Designing a nanobody against the ribonuclease VapC

VapC is a bacterial ribonuclease, known as the toxin of VapBC toxin–antitoxin systems. The site considered here combines two largely helical stretches, one rich in charged and aromatic side chains and the other mixing polar and hydrophobic ones, with their neighbouring loops. All structures and binding outcomes below are computed predictions, with no assay behind them.

Target sequence: MNILVYAFREDCKDHEQYHTWLIDRLRGDEPVGYNGVIDSNFVRIVTQPKIFQPPSEPETAFTFLRDVRSAPVSTLVQEGPRHWEIFERLCLKAGARANLVPDAYIAALAMENGATLYTADRGFARFPGLRRQHPLEDI

Starting nanobody: QVQLQESGGGLVQAGGSLRLSCVASGRTLSYSRMVWFRQAPGKERKFVAAILIASIIYAESVKGRFTISRDNAKNTVHLQMNSLKPEDTAVYYCHSHSYSTGKHYWGKGTQVTVSS

Predicted starting complex, target first:
Amino acid sequence: MNILVYAFREDCKDHEQYHTWLIDRLRGDEPVGYNGVIDSNFVRIVTQPKIFQPPSEPETAFTFLRDVRSAPVSTLVQEGPRHWEIFERLCLKAGARANLVPDAYIAALAMENGATLYTADRGFARFPGLRRQHPLEDI
Amino acid sequence: QVQLQESGGGLVQAGGSLRLSCVASGRTLSYSRMVWFRQAPGKERKFVAAILIASIIYAESVKGRFTISRDNAKNTVHLQMNSLKPEDTAVYYCHSHSYSTGKHYWGKGTQVTVSS
């Protein structure tokens, strides 16, 4: 589950801690990457009535994303020339199938850009070479 | 239910200062985008300043003179208004837009009058 979801929905477990963590990162001096694939998945999840009741309205979700993306340290992270090779290698080595394929795509994006992926999803440990960190846990 | 209450308005001479406060009850302001608007008689409500999740935005006409801040411990947003001009005369409204629920809340407004 995307940590933006936890920072956004007040009814998520540990919402206050994720929200505080996100604010601290956005107010810091270290770049914070955003990407259309990650952000579109955020909108899909928070507007899903099977996941949240009531589901968020799309306007509310996009208002949150716009405000996050407008932070001075927010920077667009895009697929570069090596992304597809890294993505393929992760899928083949980690055996990524079906719902894990998008995770490999995101992992490759972070690796190509030399970024640390902040996630609460321990499933990202399967990707060799990915720098990852849980926002709320000891490193 | 969220209720917003503005205070700190009044009459002040040009060049003077005022500090507006907006106190929320019913929920914490840290999960909301907070905006000050102002409305002069017979005119449309205009944006003044906003404090977002990690950004602060000012209307060009108030940059360098006004400062918006948030005190989460007191559930309060402030607007420090310095170097006031007669054209700053308006009713000032506090607005809250919840990131989580999408709900919008407005205060009743506080009058600021700047005399020449």

Residues are numbered sequentially along each chain, without an antibody numbering scheme. In the starting model, the binder's CDR1 spans target E10 to H19 and also reaches target D67, CDR2 lies against target I23, L26, F64 and V68, and CDR3 touches target E10, T63, F64 and D67. Each round alters the best binder so far, the incumbent, and is judged against it.

In round 1, R27→K + Y31→H + A54→L makes predicted binding weaker. Binder R27 forms a salt bridge with target E10, Y31 rests on target E10, H15, E16 and H19, and A54 touches target L26. The variant cannot be placed reliably, so a shorter cation, a smaller ring and a bulkier CDR2 residue all remain possible causes.

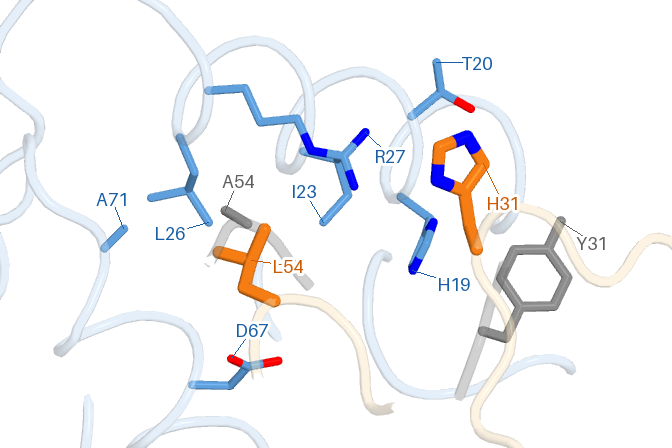
Y31→H and A54→L near target H19, I23 and L26, with old side chains gray, new ones orange and target residues blue. In every panel, a dashed line is a polar contact in that particular model; the discussion ignores those that don't recur across predictions.

In round 2, I53→L gives a predicted interface about equal to the incumbent's. This CDR2 residue keeps its contacts with target I23, F64, D67 and V68 and exchanges target H19 for L26. The largely hydrophobic patch appears to accept either isomer, and the starting design stays.

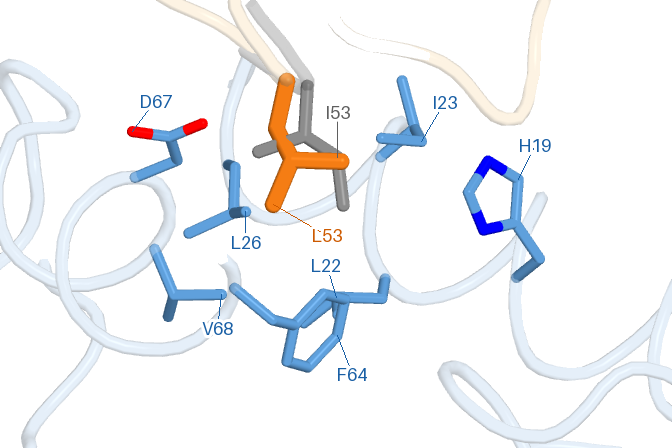
I53→L among target H19, I23, L26, F64 and V68.

With I53→V + S55→A + T101→I in round 3, the complex is predicted to form less readily. Valine offers the hydrophobic patch one carbon fewer, while binder S55 and T101 only graze the target, near S70 and T60 respectively. Poorer filling is plausible, but no dependable pose emerges to confirm it.

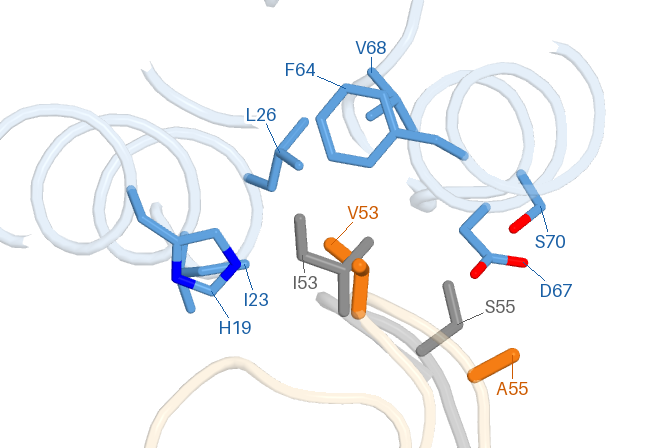
I53→V and S55→A near target I23, F64, V68 and S70.

The S100→D variant of round 4 loses predicted affinity. The original CDR3 serine lies against target E10 and hydrogen-bonds to its backbone. Aspartate brings a negative charge to that acidic neighbour, which may be costly in this background, though the new binding mode is uncertain.

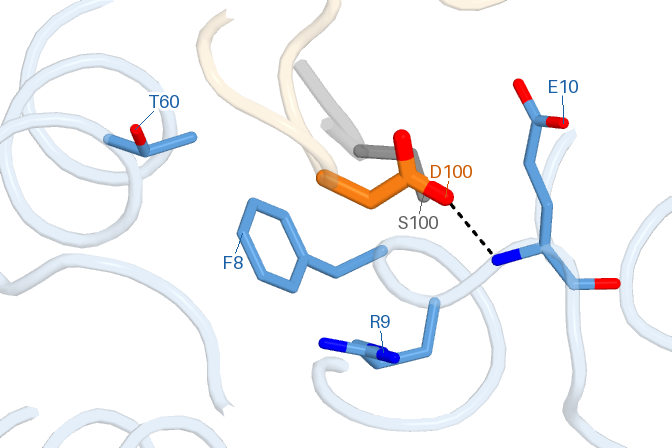
S100→D beside target F8, R9, E10 and T60.

Given Y31→K + I53→T + Y99→E in round 5, modelled binding drops. Two aromatic rings go, including binder Y99, which covers target F64 and hydrogen-bonds to target D67. Glutamate there would face another acid, and threonine adds polarity to the hydrophobic patch. Any of these could explain why no convincing complex is found.

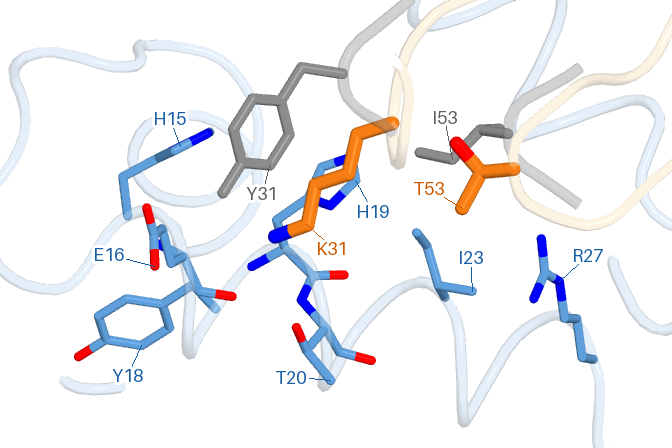
I53→T and Y31→K, laid onto the earlier design's pose, near target H15, E16, H19 and I23.

In round 6, I53→L + H97→R + S100→D makes predicted binding stronger. In CDR3, R97 trades histidine's contact with target T63 for a salt bridge to target E59. Binder D100 pairs with target R9 and keeps the hydrogen bond to the E10 backbone, despite lying near the acidic E10 and D11. Binder L53 covers the hydrophobic patch and makes a backbone hydrogen bond to target R27.

Alone, the leucine is neutral and the aspartate unfavorable, so the gain seems to need R97, by itself or in combination. Its positive charge may offset the added acid. All three changes enter the new incumbent.

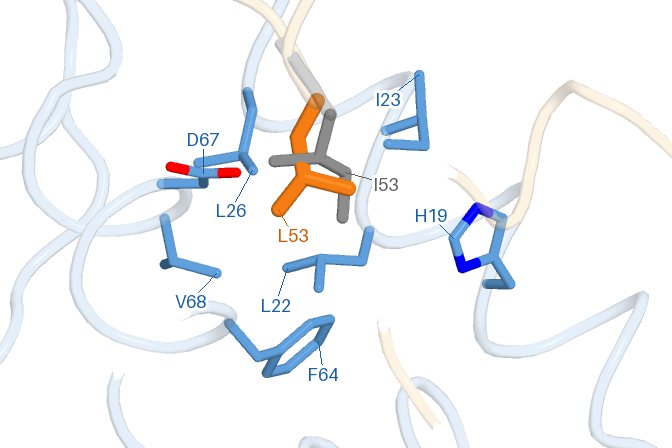
I53→L with target I23, L26, F64, D67 and V68.

In round 7, M34→N yields a predicted interface far better than the incumbent's. Neither side chain at this CDR1 position touches the target consistently, and binder L53 even loses its contact with target L26. The contacts do not explain the gain, which might arise indirectly through loop conformation. N34 is carried forward.

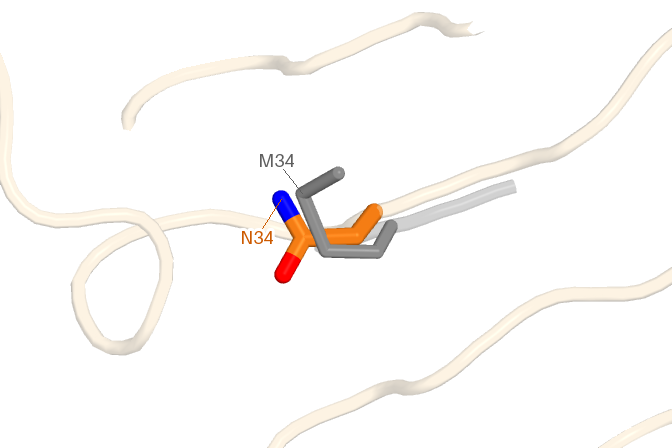
M34→N, with no target residue close enough to be drawn.

Upon D100→I in round 8, the complex is expected to form far less readily. Isoleucine cannot reproduce the aspartate's salt bridge with target R9, and it brings a hydrocarbon to a highly charged loop. No reliable pose results. This single change suggests that, in the present background, the position needs a polar side chain.

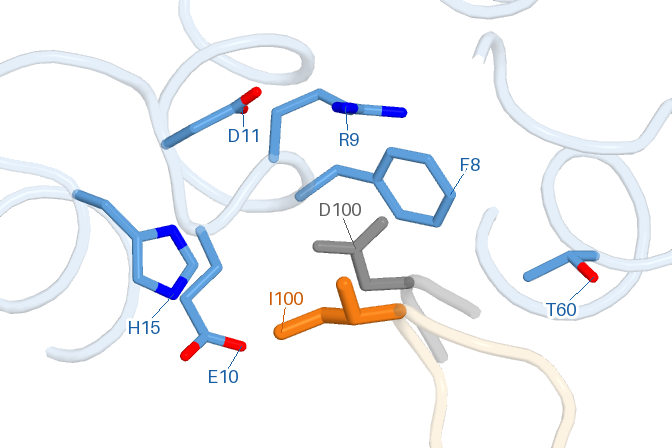
D100→I beside target R9, E10 and D11.

In round 9, the Y31→M + A54→S + G102→D variant loses much of its predicted affinity. Methionine replaces the flat ring lying on target E10, H15 and H19, serine puts a hydroxyl by target L26, and aspartate replaces a flexible glycine that skims target T60. Without a trustworthy model, their effects cannot be separated.

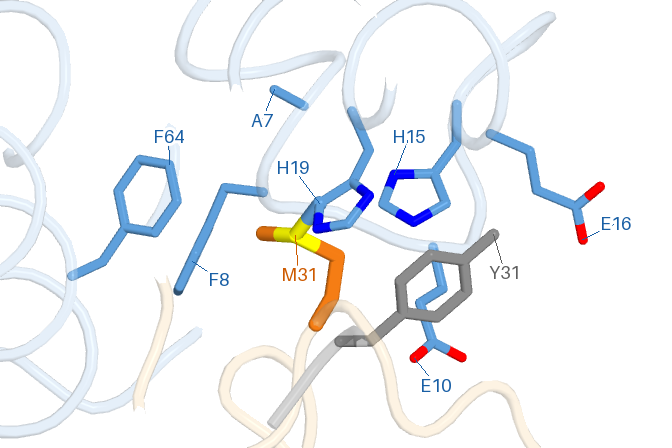
Y31→M near target E10, H15, E16 and H19.

With L52→G + L53→I + D100→S in round 10, computed binding drops sharply. Glycine nearly abandons leucine's contact with target D67, serine gives up the bridge to target R9, and binder R33 loses its own bridge to D67. Binder I53 still occupies the hydrophobic patch, and new hydrogen bonds from binder S30 and S55 do not compensate. Since the two isomers perform alike in round 2, the other changes are likelier causes.

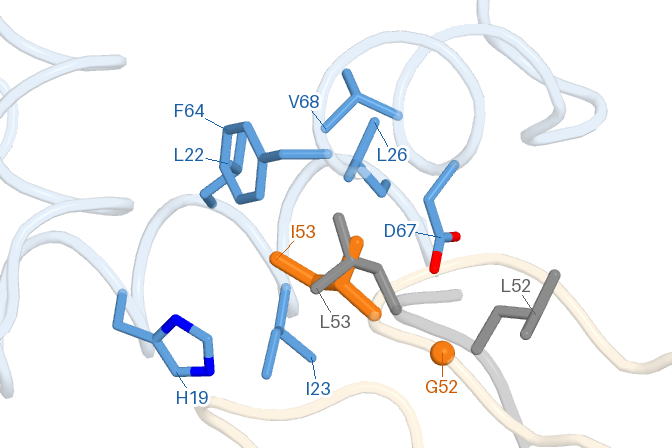
L53→I and L52→G near target I23, F64, D67 and V68.

In round 11, R27→K + Y31→A + L53→M makes predicted binding much weaker. Lysine retains the charge facing target E10 and methionine remains hydrophobic, whereas alanine strips away the ring against target H15 and H19. That is the most drastic change chemically, but the variant has no well-defined pose in which to examine it.

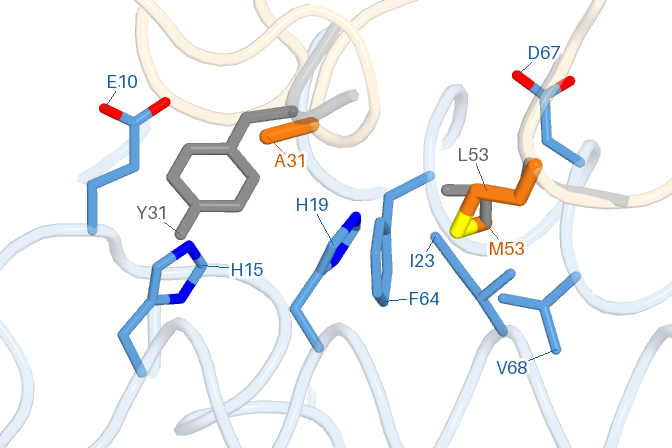
L53→M and Y31→A with target H15, H19, I23 and F64.

For R27→N + Y31→R + G102→A in round 12, the predicted interface is far worse than the incumbent's. Asparagine cannot form binder R27's salt bridge with target E10, and the arginine introduced at 31 evidently does not rescue the design. Alanine may also restrict CDR3. The placement is too uncertain to say more.

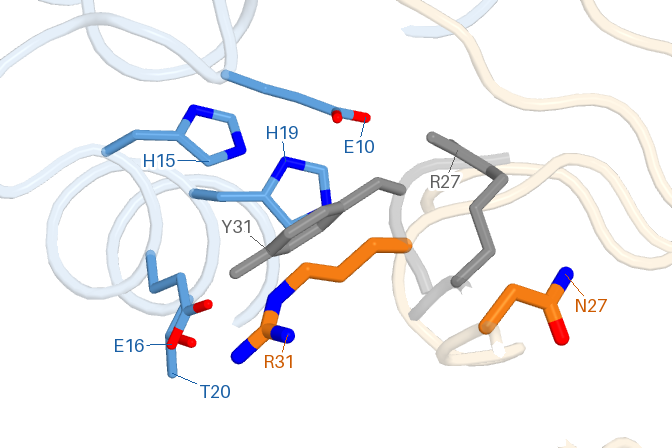
Y31→R and R27→N near target E10, H15, E16 and H19.

Upon R27→Q + S30→P + R97→S in round 13, the modelled complex forms far less readily. The binder's salt bridges to target E10 and E59 both disappear. Proline loses the backbone hydrogen bond that S30 makes to target H19, and binder Y31 slips off target E10 and H15. The interface seems to loosen at both CDR1 and CDR3, although no one change is isolated.

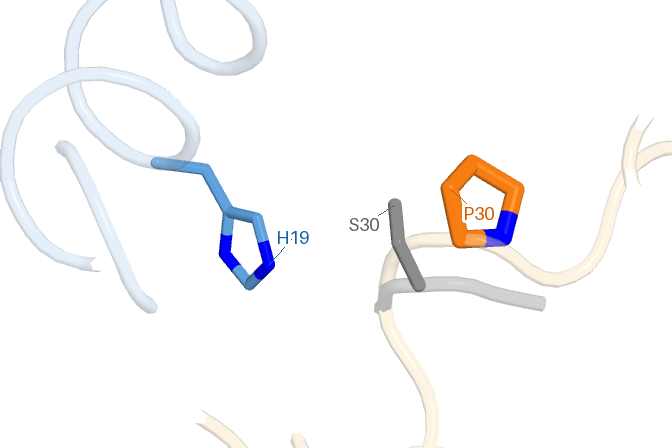
S30→P beside target H19.

The R27→G + Y99→R + D100→I variant of round 14 suffers a large loss of predicted affinity. It removes the charged partners of target E10 and R9, along with a tyrosine that now lies across target F8, T63, F64 and D67. No credible pose remains. Because D100→I is already very damaging alone, the round says little about the other two changes.

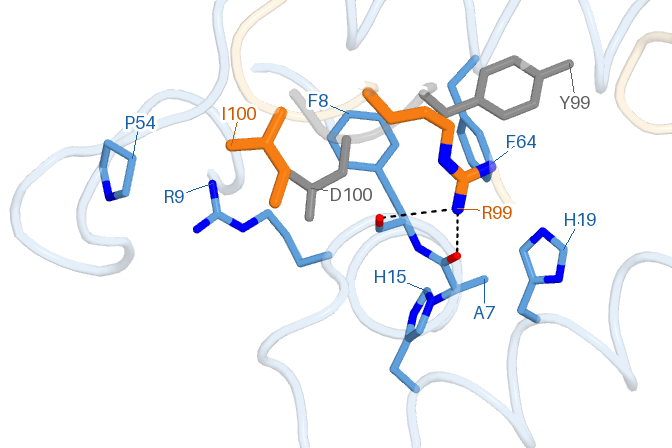
Y99→R and D100→I near target F8, R9, H15 and F64.

Given Y31→R + S98→Y + D100→Q in round 15, predicted binding falls. Binder R31 keeps the tyrosine's contacts and adds a salt bridge to target E16, while Y98 hydrogen-bonds to target E10. Binder Q100 preserves the bond to the E10 backbone but lacks the charge to pair with target R9. The loss is milder than with isoleucine at 100, consistent with a preference for polarity there, yet the added contacts bring no net benefit.

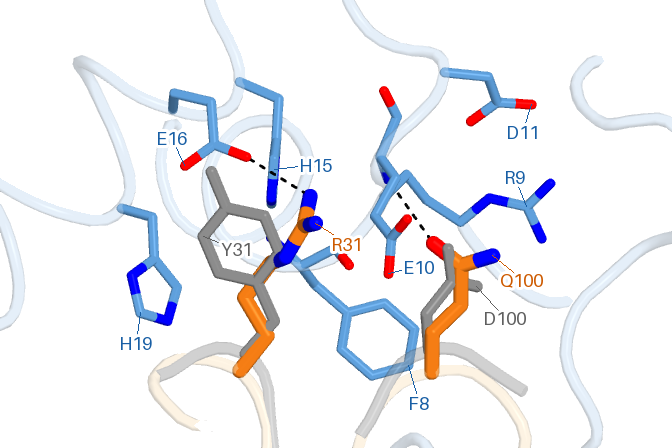
D100→Q and Y31→R with target R9, E10, H15 and E16.

In round 16, S30→Q + Y31→G + L52→H makes predicted binding much weaker. Binder S30 bonds to target H19 through its backbone, which glutamine could in principle preserve. Glycine, however, removes the neighbouring ring altogether, and histidine replaces the leucine against target D67. Lost packing is a reasonable inference, though the model settles on no clear arrangement.

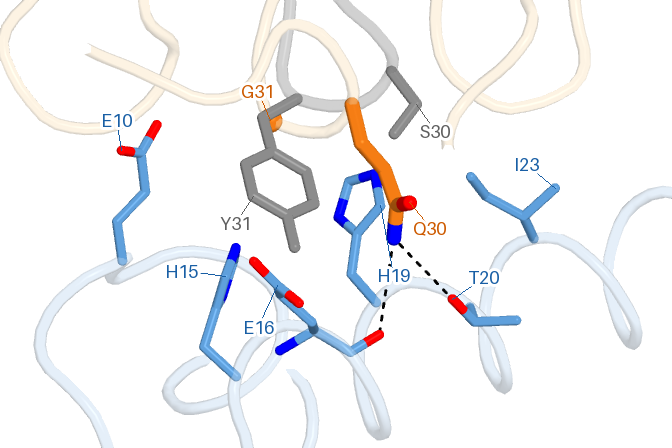
S30→Q and Y31→G near target E10, H15 and H19.

For T28→N + S55→T + I56→P in round 17, the predicted interface is better than the incumbent's. Binder positions 28 and 56 make no lasting target contact before or after, and T55, like the serine, only brushes target S70, A71 and P72. Elsewhere, binder L53 regains target L26 and R33 leaves target T63. Proline might stiffen CDR2 favorably, but the contacts offer no clear explanation. All three changes are kept.

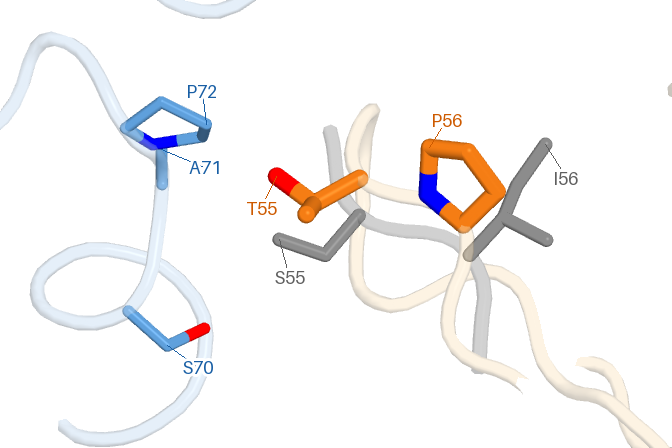
S55→T and I56→P beside target S70, A71 and P72.

With R27→H + A54→Y + S98→Y in round 18, the complex is expected to form far less readily. Histidine, shorter and mostly uncharged, is a poor substitute in the bridge to target E10. Tyrosine may be too large where binder A54 meets target L26 and R27, while tyrosine at 98 finds room in round 15. With no secure pose, these readings remain tentative.

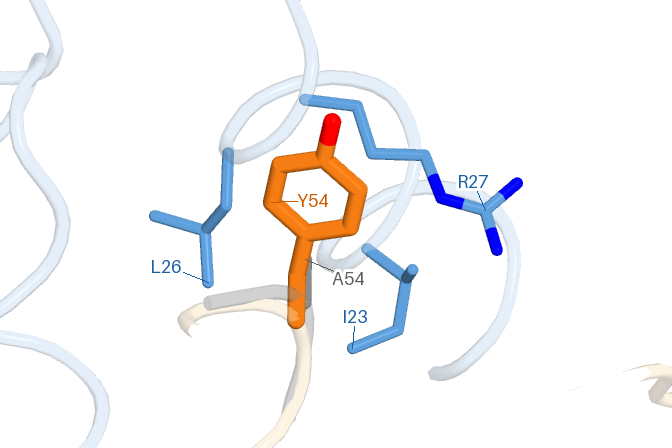
A54→Y near target I23, L26 and R27.

The best design overall is that of round 17, which carries T28→N + M34→N + I53→L + S55→T + I56→P + H97→R + S100→D. Its interface is modelled with confidence, and its predicted binding is far better than the starting nanobody's.

Final sequence: QVQLQESGGGLVQAGGSLRLSCVASGRNLSYSRNVWFRQAPGKERKFVAAILLATPIYAESVKGRFTISRDNAKNTVHLQMNSLKPEDTAVYYCHSRSYDTGKHYWGKGTQVTVSS

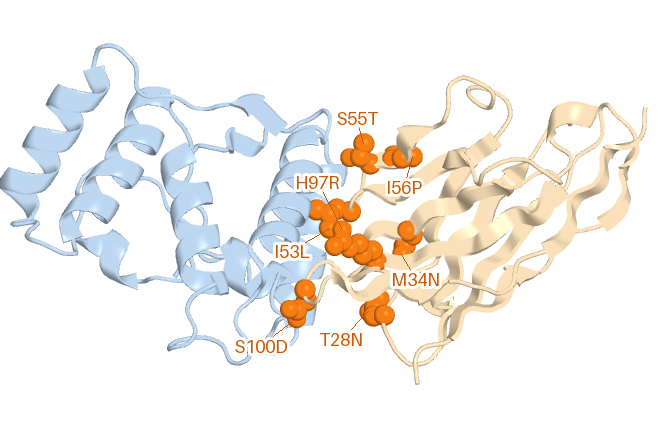
The final complex, with the target pale blue, the binder pale orange and side chains that differ from the start as orange spheres.

Against VapC, the predictions favor a hydrophobic centre flanked by complementary charges. Binder position 53 suits leucine or isoleucine on the patch formed by target I23, F64 and V68, with leucine at 52 and a small alanine at 54. Tyrosines at binder 31 and 99 cover target H15 and H19, and target F8 and F64, respectively. Around them, binder R27, R33 and R97 pair with target E10, D67 and E59, and binder D100 pairs with target R9, although that aspartate is favored only in designs that also carry L53 and R97. Away from direct contact, the predictions strongly favor N34, and they support N28, T55 and P56 as a group.

The clearest thing to avoid is a hydrophobic residue such as isoleucine at binder 100. Every variant that replaces binder R27, Y31, L52, A54 or Y99 is also predicted to bind less well, but those changes always come with others, so the case for preserving each is suggestive rather than established.